The target is a (2Fe-2S)-binding protein from Archaea, and its sequence is MAKVYIINDDKWVDVPDGENLGKLDGQSSILFACHEGVCGSCLSHIVEGKENLEEPSDYEKQMLEMMGASEDQRLLCITKIKGGEVKVKQ
The starting binder is a nanobody, numbered sequentially along the chain shown: QVQLVESGGGLVQAGGSLRLSCTASGRTSSITFMAWFRQAPGKEREFLATVYWIYGTTYYMDSVKGRFTISRDKGKNTVYLQMDSLKPEDTAVYYCTARVRGEGAFGYWGQGTQVTVSS
Every structure and outcome described here is computed: a structure prediction model's view of the interface decides whether a variant counts as better or worse, and no binding has been measured.

Once T32->I and G104->D are made together, the interaction with the target is predicted to be undermined. T32, in CDR1, uses its side chain to H-bond to the backbone of the target's M67; I32 only rests against that methionine. In CDR3, G104 makes just slight contact, while D104 H-bonds to the target's H45. Nearby, the binder's R99 loses its H-bonds to the backbone of M67 and G68 and to Q73. Isoleucine cannot replace a side-chain H-bond, which probably contributes, though the two mutations are not separated. The starting binder remains the template.

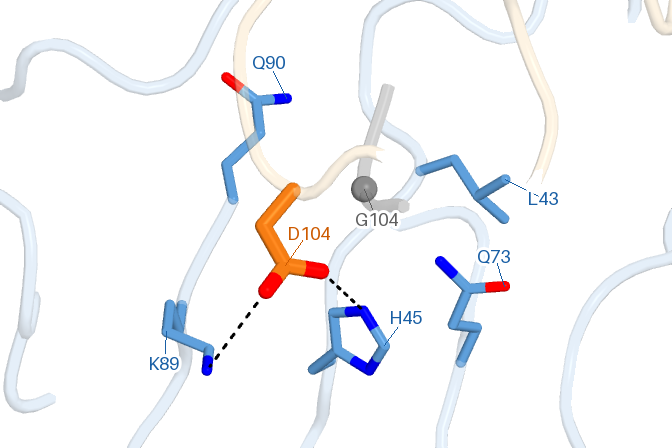
G104->D in close-up, with the old side chain gray, the new one orange, and target residues including L43, H45 and Q73 blue. Throughout, dashed lines are the polar contacts of just the one model drawn; the text follows the consensus of the predictions, so the two can differ.

The effect of F33->Q with R99->Y on binding is predicted to be favorable. F33, in CDR1, lies against the target's G40 and M67; Q33 instead H-bonds to the backbone of V38 and C39. In CDR3, R99 gives up its H-bonds to the backbone of M67 and G68, but Y99 keeps the one to Q73 and sits against L43 and M67. A likely reason is that a polar glutamine suits exposed backbone better than phenylalanine does. Which mutation matters more is unknown. This variant becomes the template.

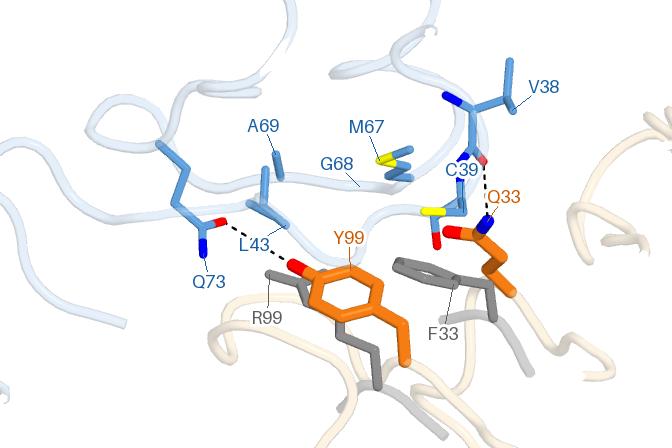
F33->Q and R99->Y in close-up, with the target's V38, C39, L43, M67 and Q73 among the residues drawn.

The binder with Y99->W and F106->W, both in CDR3, is predicted to be a much weaker hit than the template. Before the change, Y99 touches the target's L43 and M67 and H-bonds to Q73, while F106 lies against C39 and G40. With two tryptophans, the model no longer settles on a reliable placement for the binder, so there are no new contacts to interpret. The added bulk may be more than this part of the interface can hold. The template is unchanged.

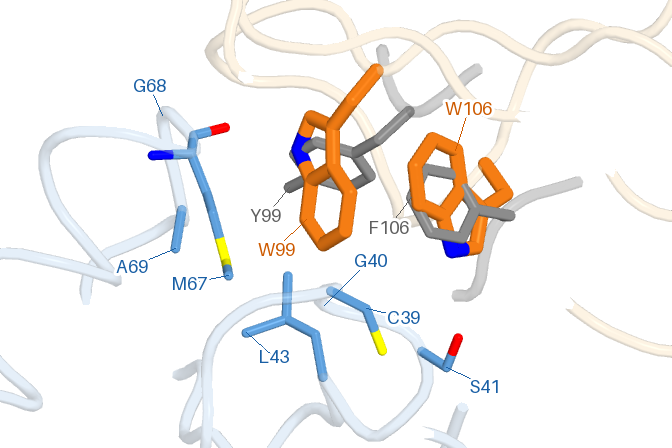
Y99->W and F106->W in close-up, near the target's C39, G40, L43 and M67.

After Y99->R, F106->I and G107->A, all in CDR3, the predicted affinity for the target is much higher. R99 loses the tyrosine's H-bond to Q73 but gains one to the backbone of the target's G40, while lying against G40, L43 and M67. I106 drops the phenylalanine's contacts with C39 and G40, and residue 107 has no steady contact either way. Arginine's long, polar side chain plausibly helps by reaching the backbone. Still, the starting binder also has R99, so its surroundings must matter, and the three mutations share the credit. This variant is the new template.

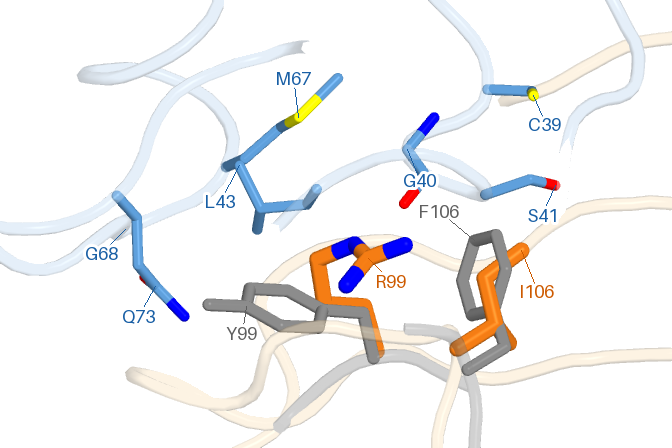
Y99->R and F106->I in close-up, with the target's C39, G40, L43, M67 and Q73 among the residues drawn.

Once R99->K, G102->S and A105->L are made, the interaction with the target is predicted to be undermined. All three sit in CDR3. K99 keeps the positive charge but touches only the target's G40, without the arginine's H-bond or its contacts with L43 and M67. S102 loses a backbone-to-backbone H-bond with G68. L105 gains broad contact with L43, M67, G68 and A69, and G104 gains a backbone H-bond to S70. The extra greasy contact apparently does not make up for what is lost. The template stands.

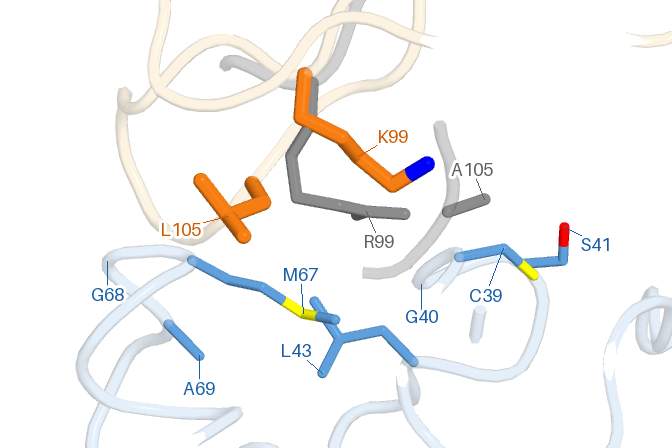
R99->K and A105->L in close-up, the old binder laid onto the new pose, near the target's G40, L43, M67 and G68.

The effect of R99->N with G102->D on binding is predicted to be detrimental. N99 only grazes the target's C39 and G40, where R99 H-bonds to the backbone of G40 and reaches L43 and M67. D102 exchanges the glycine's backbone H-bond with G68 for a backbone H-bond to H45 and a side-chain one to S70. The binder's I106 also moves against S41. Asparagine is probably too short to do the arginine's work, and the new H-bonds at 102 do not rescue the pair. The template is kept.

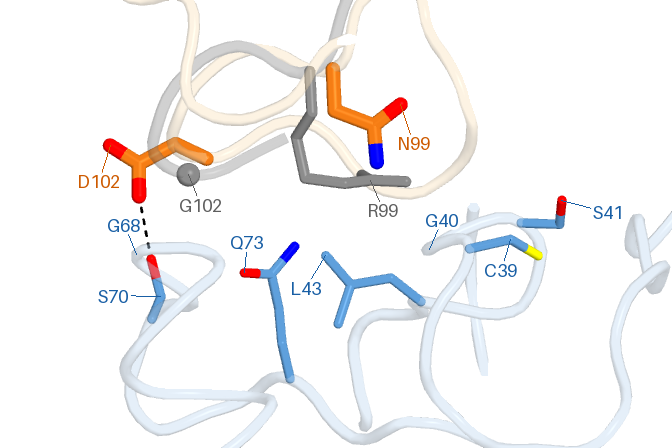
R99->N and G102->D in close-up, with the target's C39, G40, H-bonding residue S70 and Q73 among those drawn.

The binder with Q33->T and I106->D is predicted to be a much weaker hit than the template. In CDR1, Q33 H-bonds through its side chain to the backbone of the target's V38; T33 loses that and rests against M67 instead. In CDR3, neither I106 nor D106 has steady contact with the target. Threonine is shorter than glutamine, which may explain the lost H-bond, but the contacts do not show how much the new negative charge at 106 costs. The template does not change.

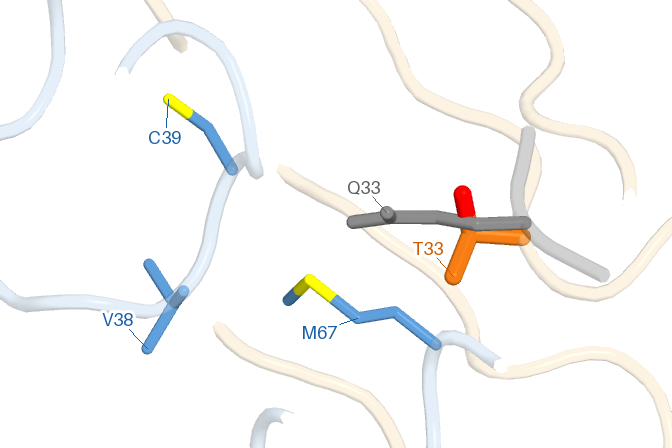
Q33->T in close-up, with the target's V38, C39 and M67.

After R99->Y, E103->R and I106->F, again all in CDR3, the predicted affinity for the target is much lower. Y99 merely brushes the target's G40 and M67, losing the arginine's backbone H-bond and its contact with L43. Residue 103 touches the target only lightly before and after, despite its reversed charge. F106 finds L31, where I106 has no steady contact. The lost arginine is the clearest change, although the other two mutations may also contribute. The template carries on.

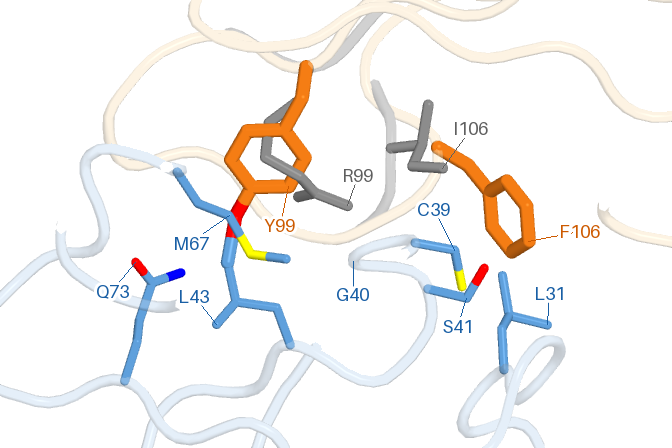
R99->Y and I106->F in close-up, near the target's L31, G40, L43 and M67.

Once Y52->L, Y59->W and I106->Y are made, the interaction with the target is predicted to be badly undermined. In CDR2, Y52 H-bonds to the backbone of the target's V38 and lies against M63, M66 and M67; L52 keeps only M66 and M67. W59 still touches V38 but loses the tyrosine's H-bond to E36. In CDR3, Y106 gains an H-bond to the backbone of C39 and contact with S41, while R99 loses its H-bond to G40. Removing two tyrosine hydroxyls likely costs more than the new one at 106 returns. The template is retained.

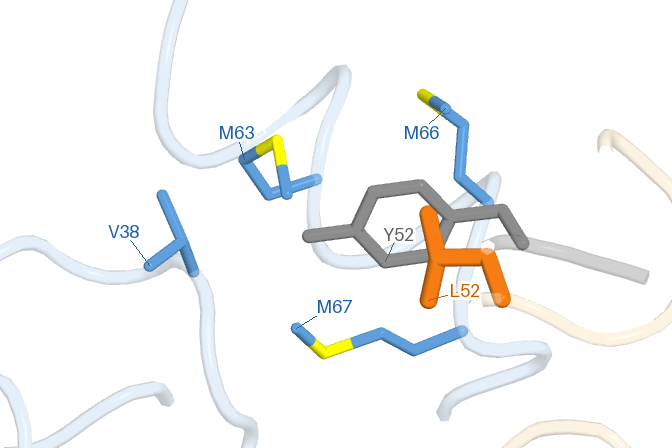
Y52->L in close-up, with the target's V38, M63, M66 and M67.

The effect of Y52->N with G104->S on binding is predicted to be strongly detrimental. N52 H-bonds to the backbone of the target's M66 rather than V38, and its contact shrinks to M66 alone. In CDR3, S104 settles against Q90, where G104 only skims H45 and Q73. The binder's R99 again loses its H-bond to the backbone of G40. Asparagine can still H-bond, so the loss of a large aromatic ring beside the methionines is a plausible cause. The template remains in place.

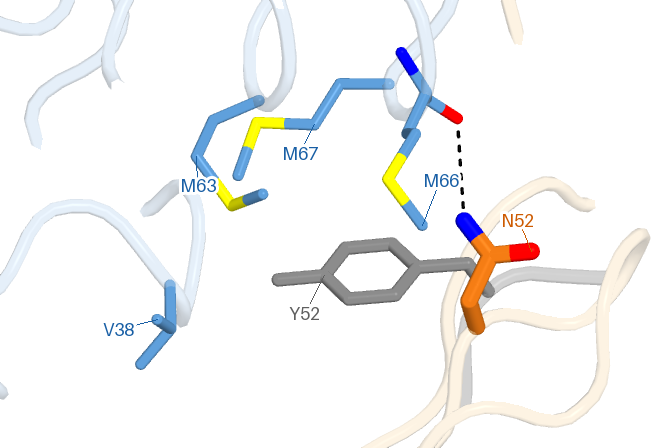
Y52->N in close-up, with the target's V38, M63, M66 and M67.

The binder with R99->F and G102->L, both in CDR3, is predicted to be a weaker hit than the template. F99 still lies against the target's G40 and L43, but it has no H-bond to the backbone of G40 and no contact with M67. L102 loses the glycine's backbone H-bond with G68, although A105 picks up backbone H-bonds with G68 and Q73. Phenylalanine offers bulk without polarity, which probably leaves the backbone of G40 unsatisfied. The template is not replaced.

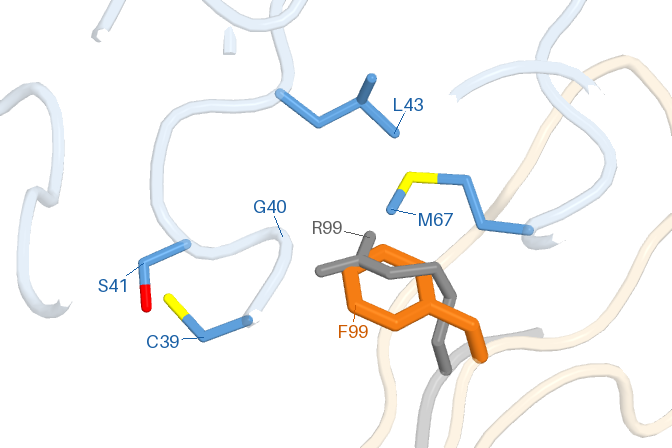
R99->F in close-up, with the target's C39, G40, S41, L43 and M67.

After I54->E and R101->K, the predicted affinity for the target is higher. Residue 54, in CDR2, has no steady contact before or after. In CDR3, K101 lies more firmly against the target's G68 than R101 does. Elsewhere, the binder's Y55 gains an H-bond to E65 and contact with M66, and T32 gains contact with G68. These gains fit the result, but the contacts do not show how either mutation produces them. Both are carried forward in the new template.

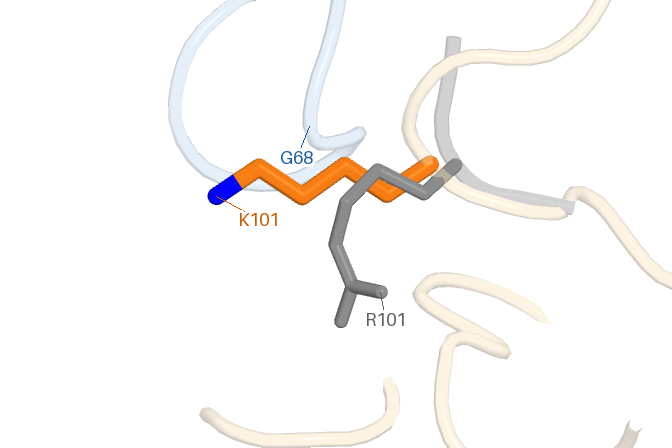
R101->K in close-up, beside the target's G68.

Once Y52->N, Y55->T and Y59->W are made, all in CDR2, the interaction with the target is predicted to be badly undermined. N52 keeps contact with the target's M66 but loses M67 and the H-bond to the backbone of V38. T55 loses both the H-bond to E65 and the contact with M66. W59 still rests against V38, as Y59 does. Two large aromatic side chains give way to small ones, a likely reason for the drop, though no single mutation can be blamed. The template holds.

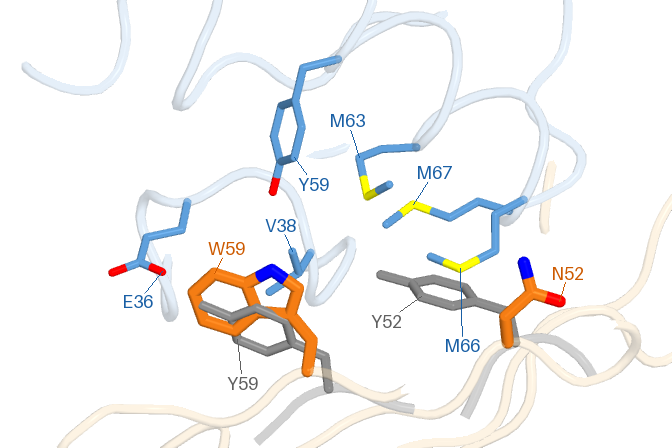
Y52->N and Y59->W in close-up, with the target's E36, V38, M63, M66 and M67.

The effect of T50->I with I106->V on binding is predicted to be strongly detrimental. In CDR2, T50 just grazes the target's V38, while I50 sits against C39. In CDR3, V106 loses the isoleucine's contact with Q90. The binder's Q33 shifts its H-bond from the backbone of V38 to that of C39, and Y55 loses its H-bond to E65. The larger side chain at 50 may disturb its neighbors, but these modest changes do not fully explain so large a fall. The template is untouched.

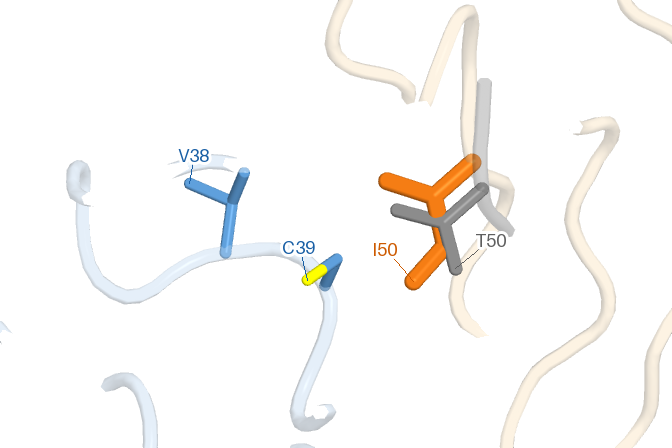
T50->I in close-up, with the target's V38 and C39.

The binder with Q33->L and I106->F is predicted to be a much weaker hit than the template. L33 only grazes the target's C39 and M67 and cannot make the glutamine's side-chain H-bond to the backbone of V38. F106 moves from Q90 to S41. R99 gains an H-bond to the backbone of M67, but Y55 loses its H-bond to E65. Leucine is close to glutamine in size, so the missing polarity is a reasonable suspect, with F106 a possible partner. The template stays.

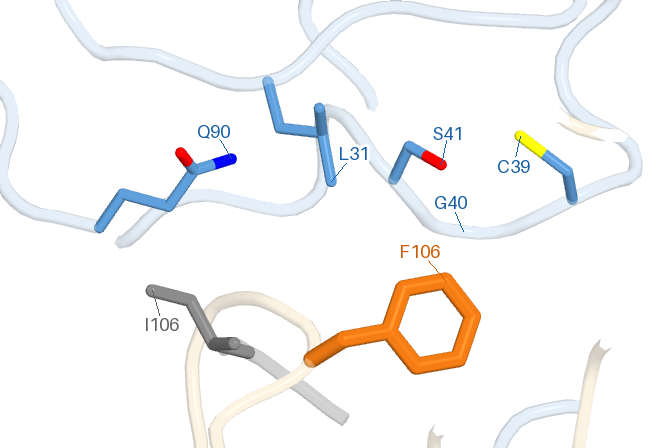
I106->F in close-up, near the target's L31, C39, G40, S41 and Q90.

After Q33->V and R99->L, the predicted affinity for the target is much lower. V33 and L99 both end up against the target's M67. In exchange, the binder loses the side-chain H-bonds from Q33 to the backbone of V38 and from R99 to the backbone of G40. Y55 also loses its contacts with E65 and M66. Replacing two polar side chains with purely hydrophobic ones is the likely problem, though their shares cannot be divided. The template persists.

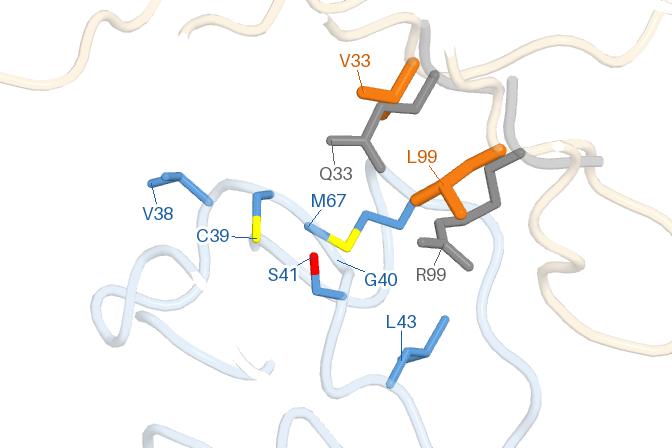
Q33->V and R99->L in close-up, with the target's V38, G40, L43 and M67 among the residues drawn.

Once Y52->L, G104->H and A105->E are made, the interaction with the target is predicted to be badly undermined. In the template, Y52 H-bonds to the backbone of the target's V38 and lies against M66 and M67, G104 skims H45 and Q73, and A105 sits against L43 and Q90. The model finds no dependable placement for the variant, so its contacts cannot be read. A charged glutamate replacing a small alanine beside L43 may be part of the trouble. The template survives.

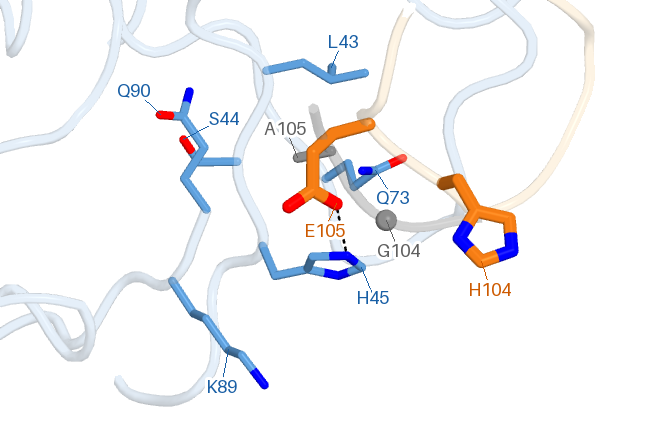
G104->H and A105->E in close-up, with the target's L43, H45, Q73 and Q90 among the residues drawn.

The effect of T50->E with Y52->T on binding is predicted to be strongly detrimental. Both lie in CDR2, where T50 lightly touches the target's V38 and Y52 combines its H-bond to the V38 backbone with contact against M66 and M67. Here too the predicted placement is unreliable, leaving no new contacts to compare. Threonine is much smaller than tyrosine and lacks its ring, a likely loss, while the added charge at 50 may also hurt. The template is not displaced.

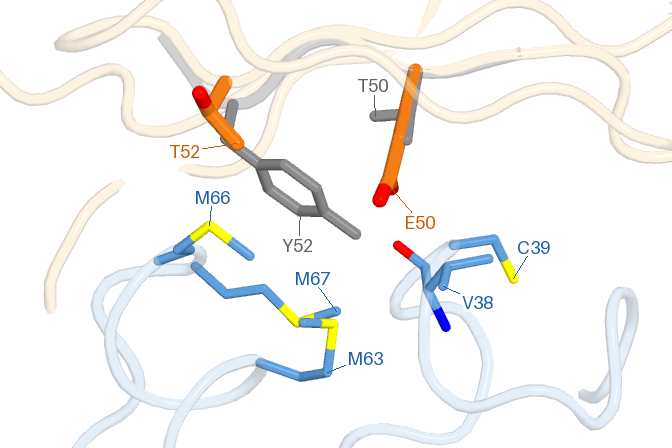
T50->E and Y52->T in close-up, the variant laid onto the earlier design's pose, with the target's V38, C39, M63, M66 and M67.

The best design overall is therefore the variant carrying I54->E and R101->K on top of the earlier accepted mutations, predicted to be far better than the starting binder: QVQLVESGGGLVQAGGSLRLSCTASGRTSSITQMAWFRQAPGKEREFLATVYWEYGTTYYMDSVKGRFTISRDKGKNTVYLQMDSLKPEDTAVYYCTARVKGEGAIAYWGQGTQVTVSS

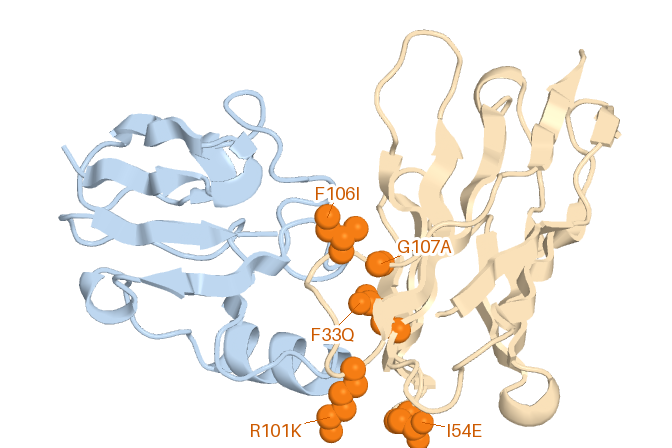
The whole final complex, target pale blue and binder pale orange, with side chains that differ from the start shown as orange spheres.

The predictions favor a binder that pairs side-chain H-bonds to the target's exposed backbone with aromatic contact against its methionines. At 33, they favor glutamine reaching the backbone of V38; threonine, leucine and valine all do much worse, each alongside another mutation. At 52, tyrosine serves both V38 and the methionines M66 and M67, and every variant with leucine, asparagine or threonine there falls far behind. At 99, arginine works best in the later template, H-bonding to the backbone of G40 beside L43; lysine, asparagine, phenylalanine, tyrosine and leucine all accompany losses. That preference depends on context, since tyrosine arrives with a gain in the starting binder.

Other lessons are less certain. Tyrosine at 55 can reach E65 and M66, and tyrosine at 59 looks safer than tryptophan, but neither position is tested alone. Small residues at 102, 104 and 105 are favored in company, as is threonine at 50. Isoleucine at 106 outlasts aspartate, valine and larger aromatics, always with other mutations present. K101 and E54 arrive together, so their benefit stays shared. The patterns to avoid are trading backbone H-bonds for greasy contact, shrinking Y52, and assuming that a new contact will pay for a lost one.